Tuning a nanobody against a DnaJ domain protein

The target is a chaperone DnaJ C-terminal domain-containing protein from Strongyloidea.

Target sequence: MFQDKPHKVFKREACDIRYIHRISLRDALCGCTVEVPTLVGPSTTLRLDSVKPNTVRRITGKGLPNPKAPGHYGDLIVQFEVEFPSKPITDPLQRDQLMRILPPLSHA

Starting nanobody, numbered sequentially along the chain: QVQLQESGGGLVQAGGSLRLSCAASGSSFRILQTDWDRQAPGKQRELVATILIHGGTNYADSVKGRFTISRDNAKNTVYLQMNSLKPEDTAVYYCNAVIYRRGYGLDDYWGQGTQVTVSS

Predicted complex (target, then binder):
Amino acid sequence: MFQDKPHKVFKREACDIRYIHRISLRDALCGCTVEVPTLVGPSTTLRLDSVKPNTVRRITGKGLPNPKAPGHYGDLIVQFEVEFPSKPITDPLQRDQLMRILPPLSHA
Amino acid sequence: QVQLQESGGGLVQAGGSLRLSCAASGSSFRILQTDWDRQAPGKQRELVATILIHGGTNYADSVKGRFTISRDNAKNTVYLQMNSLKPEDTAVYYCNAVIYRRGYGLDDYWGQGTQVTVSS
């Protein structure tokens, strides 16, 4: 049975925890440093040079304890969700600049 | 066991303000994410605002600039400050949290809801 809880960003997957981190299109293209919350202790920092839609990063051992393997932990799976601008870019100069910077479709 | 209790709802005139509270009680828990949802009669439940354990927030477009979510970690309480209220904000408001409990794992918790009514 599918349960629809929109915008939940922490999800349990057996002993793993999936954390969905929203990132702006600007940061996805230009790189950024992200702070990832953990279940216990301080946040972990990830440096990203670029992010594609649905990029995933795995942080070993930061998930839930495995009841069938004492002392072992699942992972924290960081999945990135790229947020496009909420308002369309309509200025012709800005559109021209984007067309010059961004490559066309490479291989379809 | 962890319980969530909302408060601060009521009747208010359009343009007015209310502050909702969602207090978490119990032992040995850590709140990873708290949402405020709302549901008007005959409508689907709608996400209003989110706050994450490290402070990240998100808002529905319909409330951006008018509502502010915040947290007091010492009181285990999340607030929704609602300004410039409109009749379309009339709904039952629910808090919902993703909570980690050592020994029990990760689970979702819901409050029972608090009514907000905005008269024109």

All structures and effects on binding here are computed predictions, untested by experiment.

What happens with isoleucine in place of the binder's Arg30 and threonine in place of its Asp35? In CDR1, Arg30 hydrogen-bonds to the target backbone at Leu39 and Gly41, and Asp35 forms a salt bridge with target Lys8.

Result: Predicted affinity falls sharply, and no reliable pose emerges. Losing both polar attachments together may be the cause.

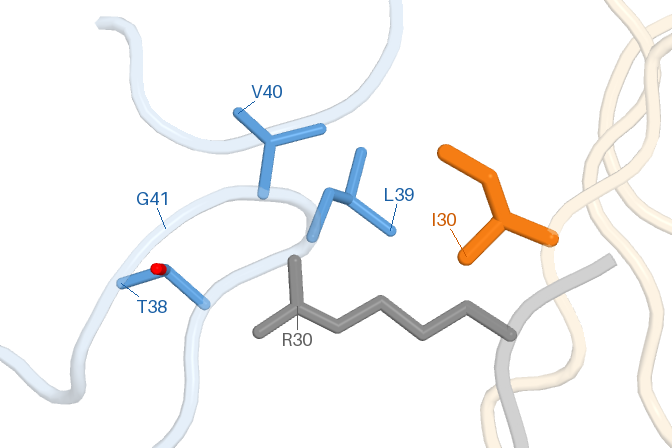
Isoleucine (orange) in place of Arg30 (gray), with target Leu39 and Gly41 (blue). Here and below, any dashes link polar atoms that lie close in one sampled model; the text goes by what most predictions agree on, which may be fewer bonds.

How does CDR3 take proline in place of Ala97 and tyrosine in place of Asp108? Ala97 has no steady contact, and Asp108 grazes target Lys8.

Result: Predicted affinity is essentially unchanged. Tyr108 meets target Lys5, Lys8 and the Phe10 backbone, perhaps offsetting contacts lost by binder Leu106.

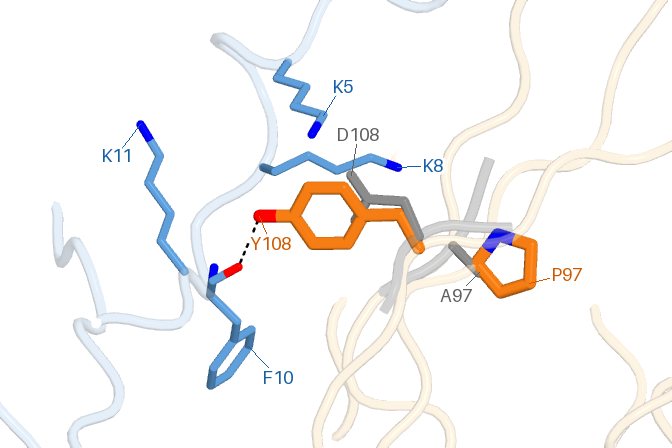
Tyrosine in place of Asp108 and proline in place of Ala97, with target Lys5, Lys8 and Phe10.

What about methionine in place of His54 and isoleucine in place of Tyr100? His54, in CDR2, touches target Pro37, and Tyr100, in CDR3, covers target Leu39 and Leu64.

Result: Predicted binding is similar. Both replacements keep those contacts, and Met54 adds target Glu35, suggesting that aliphatic side chains can do this packing.

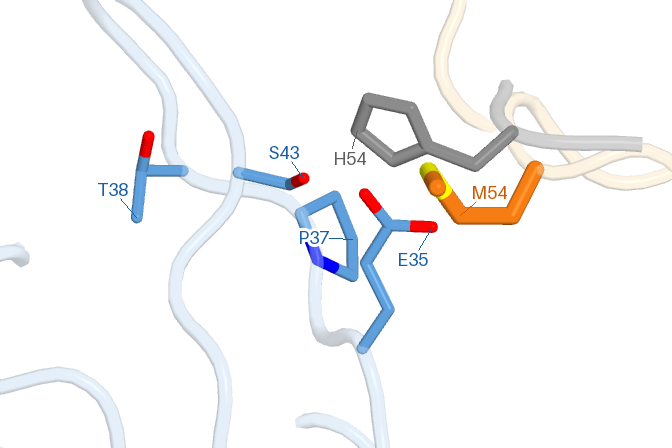
Methionine in place of His54, with target Glu35 and Pro37.

What follows from glutamate in place of Gln33 and aspartate in place of Val98? Both original residues touch target Lys8, and Gln33 hydrogen-bonds to the target backbone at His7 and Val9.

Result: Predicted affinity is lower, and the pose is uncertain. Glutamate lacks glutamine's hydrogen-bond donor, which may spoil the backbone pairing.

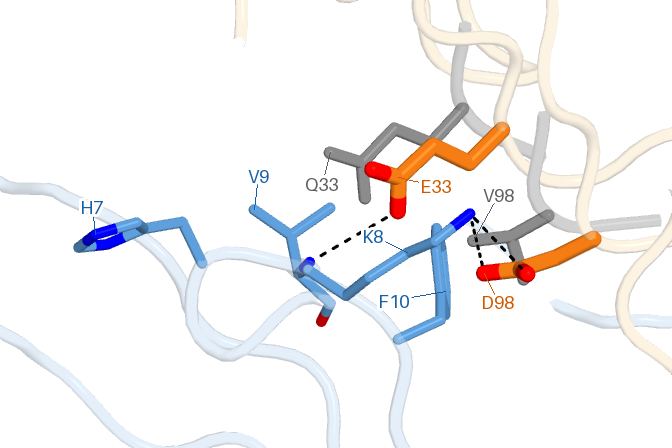
Glutamate in place of Gln33 and aspartate in place of Val98, with target His7, Lys8 and Val9.

How do tyrosine in place of Asn96 and glutamate in place of Leu106 fare? In CDR3, Asn96 hydrogen-bonds to target Lys8, and Leu106 lies against target Phe10, Lys11, Arg12 and Ile17.

Result: Predicted binding is much weaker, with no dependable pose. Crowding at position 96 or charge on a partly nonpolar patch could explain it.

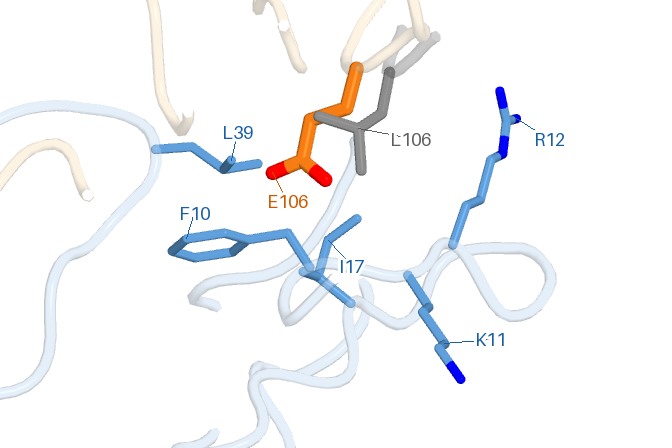
Glutamate in place of Leu106, overlaid on the earlier pose, with target Phe10, Arg12 and Ile17.

What if CDR2 has isoleucine in place of Leu52 and asparagine in place of His54? The old residues touch target Val9 and Pro37, respectively.

Result: Predicted affinity rises greatly, making this the best design so far. Ile52 keeps target Val9, and Asn54 hydrogen-bonds to target Tyr19. The pose shifts, bringing binder Arg30, Leu47 and Asn58 to target Val40, Pro6 and the Lys5 backbone, respectively. The two changes together may seat the nanobody better.

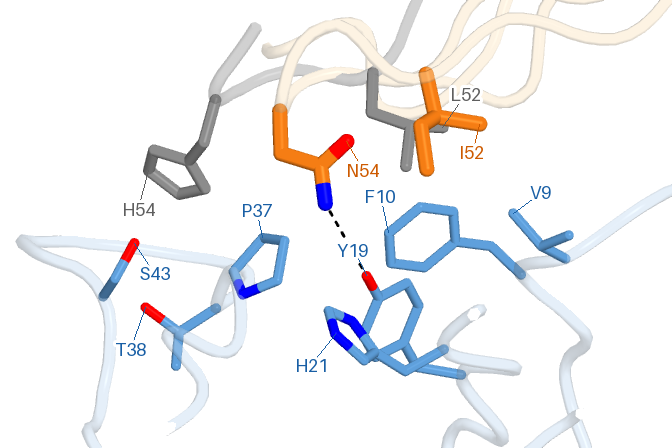
Asparagine in place of His54 and isoleucine in place of Leu52, with target Val9, Tyr19 and Pro37.

From there, what do aspartate in place of Asn58 and glutamate in place of Tyr104 do? Asn58, in CDR2, contacts target Pro6 and the Lys5 backbone, while Tyr104, in CDR3, has no regular partner.

Result: Predicted affinity holds level, and neither change is kept. Asp58 forms a salt bridge with target Arg22, apparently an even trade for the old contacts.

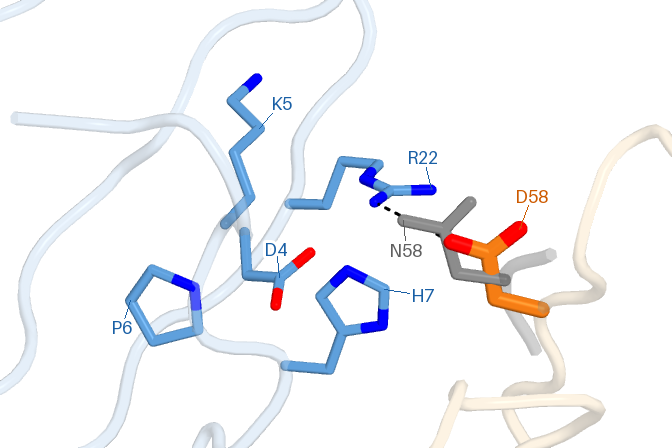
Aspartate in place of Asn58, with target Lys5, Pro6 and Arg22.

What comes of isoleucine in place of Leu32 and arginine in place of Asn54? Leu32, in CDR1, rests on target Phe10, and Asn54 bonds to target Tyr19.

Result: This variant is expected to be a far weaker binder and cannot be placed reliably. Altered branching or arginine's bulk may disturb the fit.

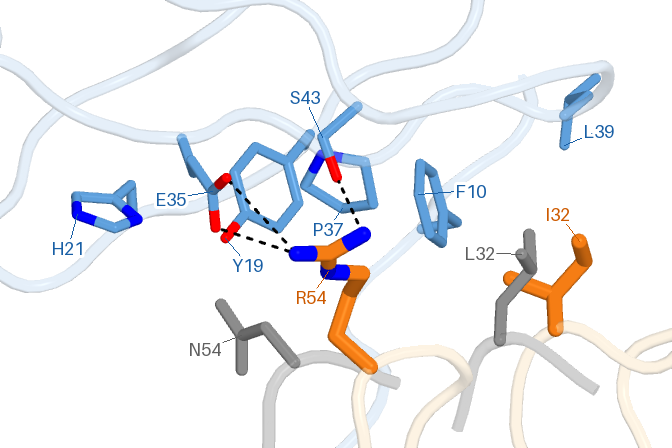
Arginine in place of Asn54 and isoleucine in place of Leu32, with target Phe10 and Tyr19.

How about phenylalanine in place of Ile52 and arginine in place of Thr57? Ile52 touches target Val9, and Thr57 brushes target Arg22.

Result: Predicted affinity decreases steeply, leaving the pose unresolved. The ring may be too large, or Arg57 may repel target Arg22.

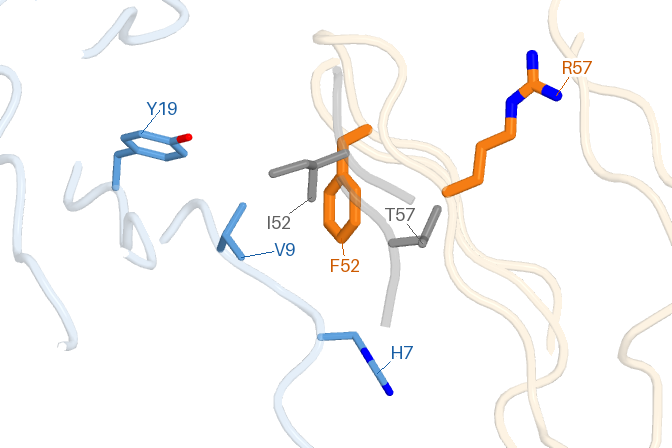
Phenylalanine in place of Ile52 and arginine in place of Thr57, with target Val9 and Tyr19.

What happens with isoleucine in place of Asn58 and aspartate in place of Tyr100? Asn58 bonds to the target's Lys5 backbone, and Tyr100 covers target Leu39, Val40 and Leu64.

Result: Predicted binding is far weaker, without a trustworthy pose. Aspartate probably suits that hydrophobic patch poorly, and isoleucine's side chain cannot hydrogen-bond.

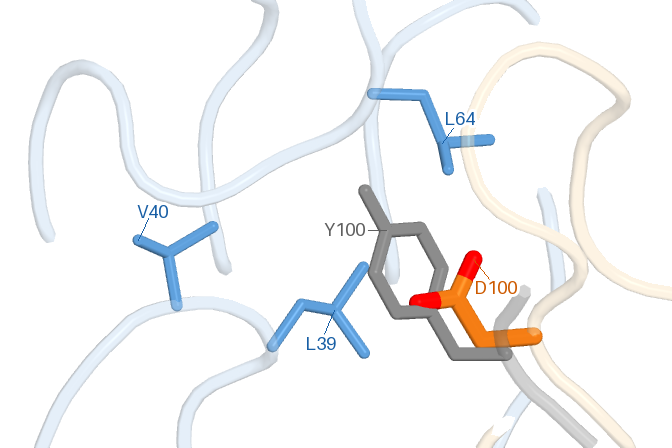
Aspartate in place of Tyr100, with target Leu39, Val40 and Leu64.

What if CDR3 has alanine in place of Val98 and arginine in place of Gly105? Val98 lies against target Lys8, and Gly105 skims target Leu64.

Result: Predicted affinity falls. In a shifted pose, Ala98 hardly reaches target Lys8 and Arg105 sits near target Arg12, suggesting lost packing and charge repulsion.

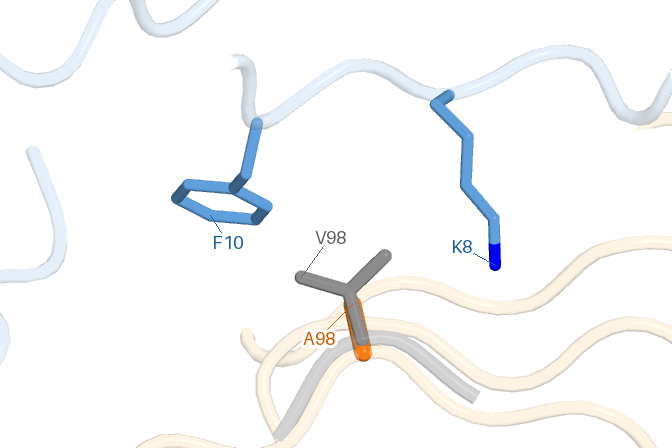
Alanine in place of Val98, with target Lys8 and Phe10.

How do asparagine in place of Asp35 and leucine in place of Ile52 fare? Asp35 pairs with target Lys8, and Ile52 touches target Val9.

Result: Predicted binding is weaker. Asn35 bonds to target His7 instead, and Leu52 keeps target Val9. The salt bridge and the three contacts gained when this design's pose shifted disappear, and either loss may matter.

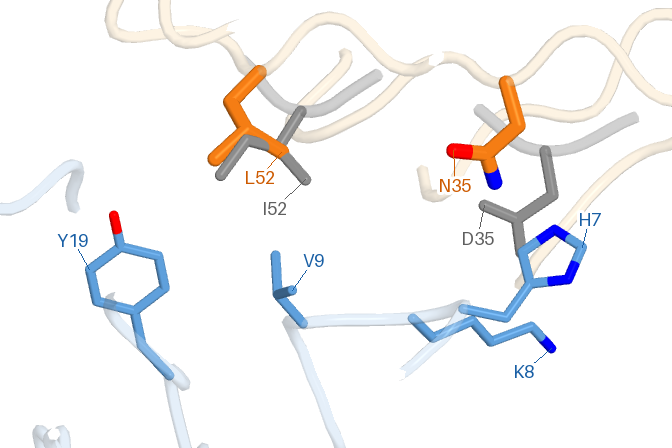
Leucine in place of Ile52 and asparagine in place of Asp35, with target His7, Lys8 and Val9.

What about aspartate in place of both Thr57 and Val98? Thr57 grazes target Arg22, and Val98 touches target Lys8.

Result: Predicted affinity stays about the same. Asp98 gains a salt bridge with target Lys8, perhaps balanced by lost contacts at target Lys5 and Pro6. This hints that Glu33 was the problem when Asp98 appeared earlier.

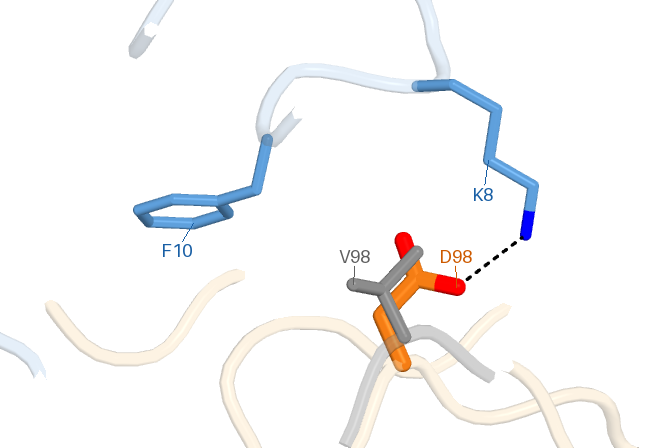
Aspartate in place of Val98, with target Lys8 and Phe10.

What follows from methionine in place of Asp35 and glutamate in place of Tyr104? Asp35 holds its salt bridge with target Lys8, while Tyr104 has no lasting contact.

Result: Predicted affinity increases, and both changes carry forward. Met35 lies against target Lys8, whose charge now pairs with binder Asp108. Glu104 finds no steady partner, so the gain plausibly comes from engaging both the lysine's hydrocarbon stem and its charged tip, though neither change is tested alone.

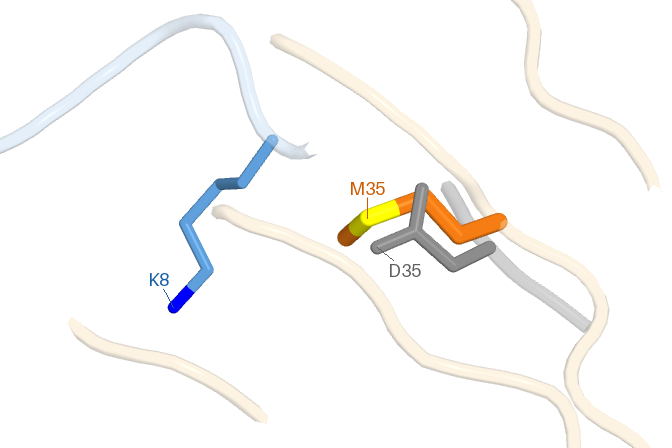
Methionine in place of Asp35, with target Lys8.

What do lysine in place of Arg102 and alanine in place of Asp108 do? Arg102, in CDR3, has no stable contact, and Asp108 pairs with target Lys8.

Result: Predicted affinity is much lower, and the pose is in doubt. Removing that lysine's remaining salt bridge is the likely cause.

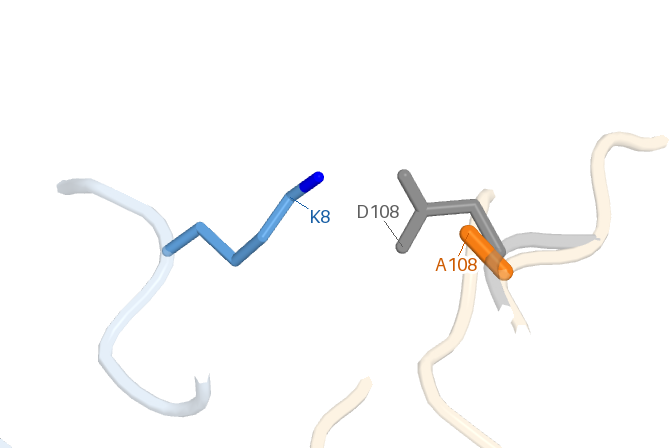
Alanine in place of Asp108, overlaid on the earlier pose, with target Lys8.

How does CDR2 take methionine in place of Asn54 and aspartate in place of Asn58? Here Asn54 contacts target Tyr19 and Pro37, while Asn58 touches target Pro6 and hydrogen-bonds to target Arg22.

Result: Predicted binding is stronger, and this becomes the best design so far. Met54 spreads over target Glu35, Pro37 and Ser43, while Asp58 keeps target Pro6 and forms a salt bridge with target Arg22. Both residues appeared in earlier neutral variants, so the benefit may depend on context.

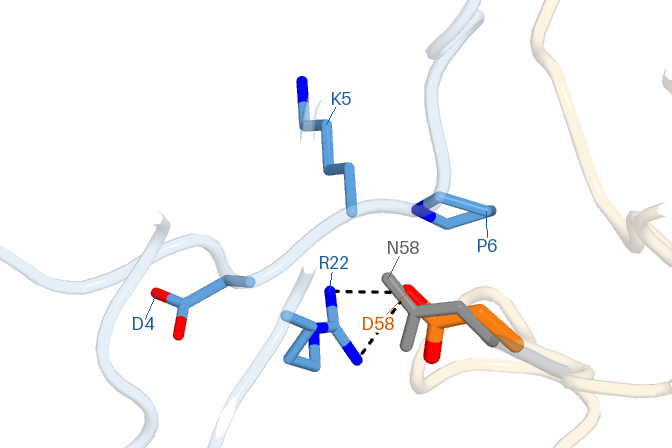
Aspartate in place of Asn58, with target Pro6 and Arg22.

What comes of histidine in place of Ile52 and methionine in place of Leu106? The old residues now touch target Tyr19 and Ile17, respectively.

Result: Predicted affinity decreases. His52 moves to target Val9, and Met106 adds target Phe10, Lys11 and Arg12. These broader contacts do not explain the decline, though histidine may fit less well than isoleucine.

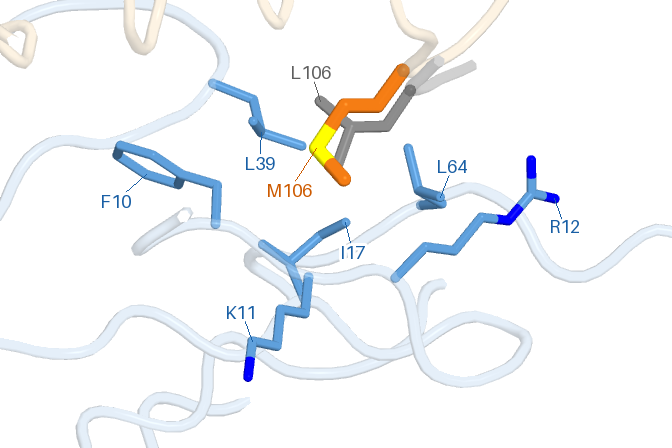
Methionine in place of Leu106, with target Phe10, Lys11, Arg12 and Ile17.

How about leucine in place of Asp58 and phenylalanine in place of Tyr100? Asp58 engages target Pro6 and Arg22, and Tyr100 covers target Leu39, Val40 and Leu64.

Result: This variant is expected to be a weaker binder. Phe100 keeps the same partners while Leu58 turns to target His7, making the lost salt bridge the likelier cause.

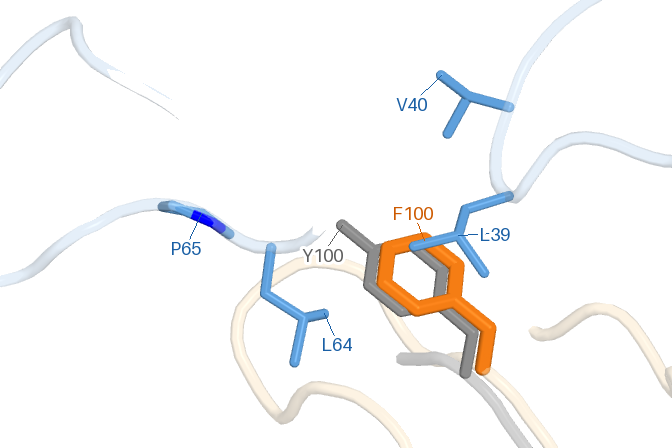
Phenylalanine in place of Tyr100, with target Leu39, Val40 and Leu64.

What happens with phenylalanine in place of Ile52 and arginine in place of Met54? Ile52 touches target Tyr19, and Met54 spans target Glu35, Pro37 and Ser43.

Result: Predicted affinity falls sharply, although Arg54 forms a salt bridge with target Glu35 and a hydrogen bond with target Ser43. Phe52 moves to target Val9. Lost packing against target Tyr19 and Pro37 may outweigh the new bonds.

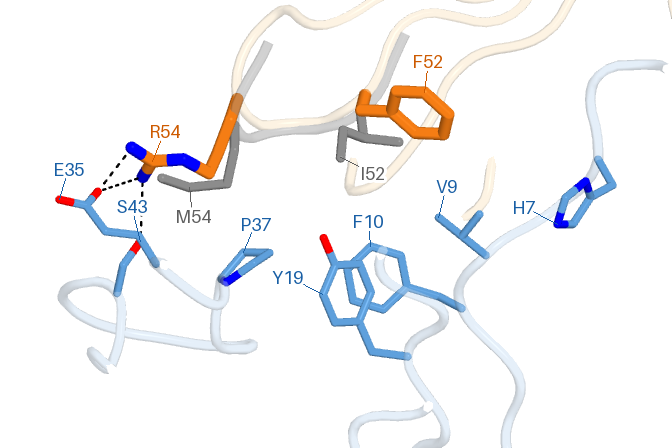
Arginine in place of Met54 and phenylalanine in place of Ile52, with target Val9, Tyr19, Glu35 and Ser43.

The best design overall carries Met35, Ile52, Met54, Asp58 and Glu104, and its predicted affinity is far higher than the starting nanobody's.

Final sequence: QVQLQESGGGLVQAGGSLRLSCAASGSSFRILQTMWDRQAPGKQRELVATIIIMGGTDYADSVKGRFTISRDNAKNTVYLQMNSLKPEDTAVYYCNAVIYRRGEGLDDYWGQGTQVTVSS

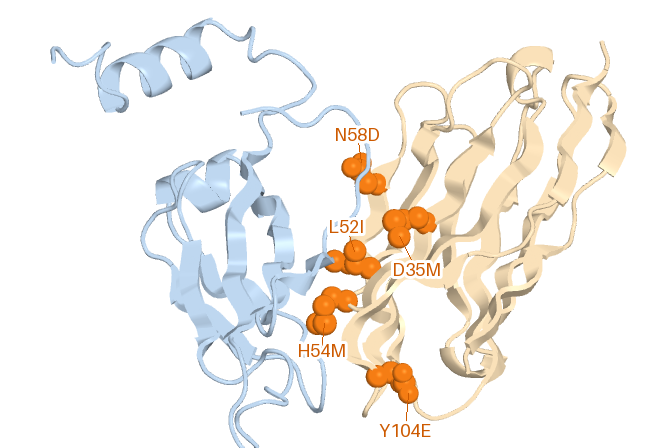
The final complex, with the target pale blue, the binder pale orange and changed side chains as orange spheres.

What does this target want from a binder? The predictions favor surrounding target Lys8 with packing from binder Met35 and Val98 and a negative charge from Asp108. They also favor keeping binder Arg30 and Gln33, which hydrogen-bond to the target backbone, and an aspartate at 58 facing target Arg22.

Elsewhere they favor hydrophobic packing: binder Leu32 on target Phe10, Ile52 on target Tyr19, Met54 on target Pro37, Leu106 on target Ile17, and a sizeable residue such as Tyr100 over target Leu39, Val40 and Leu64.

They disfavor rings at binder position 52, arginine at 54, acids at 100 or 106, positive charge near target Arg12 or Arg22, and leaving target Lys8 without an acidic partner. Since the changes all come in pairs, these preferences for single positions remain inferences.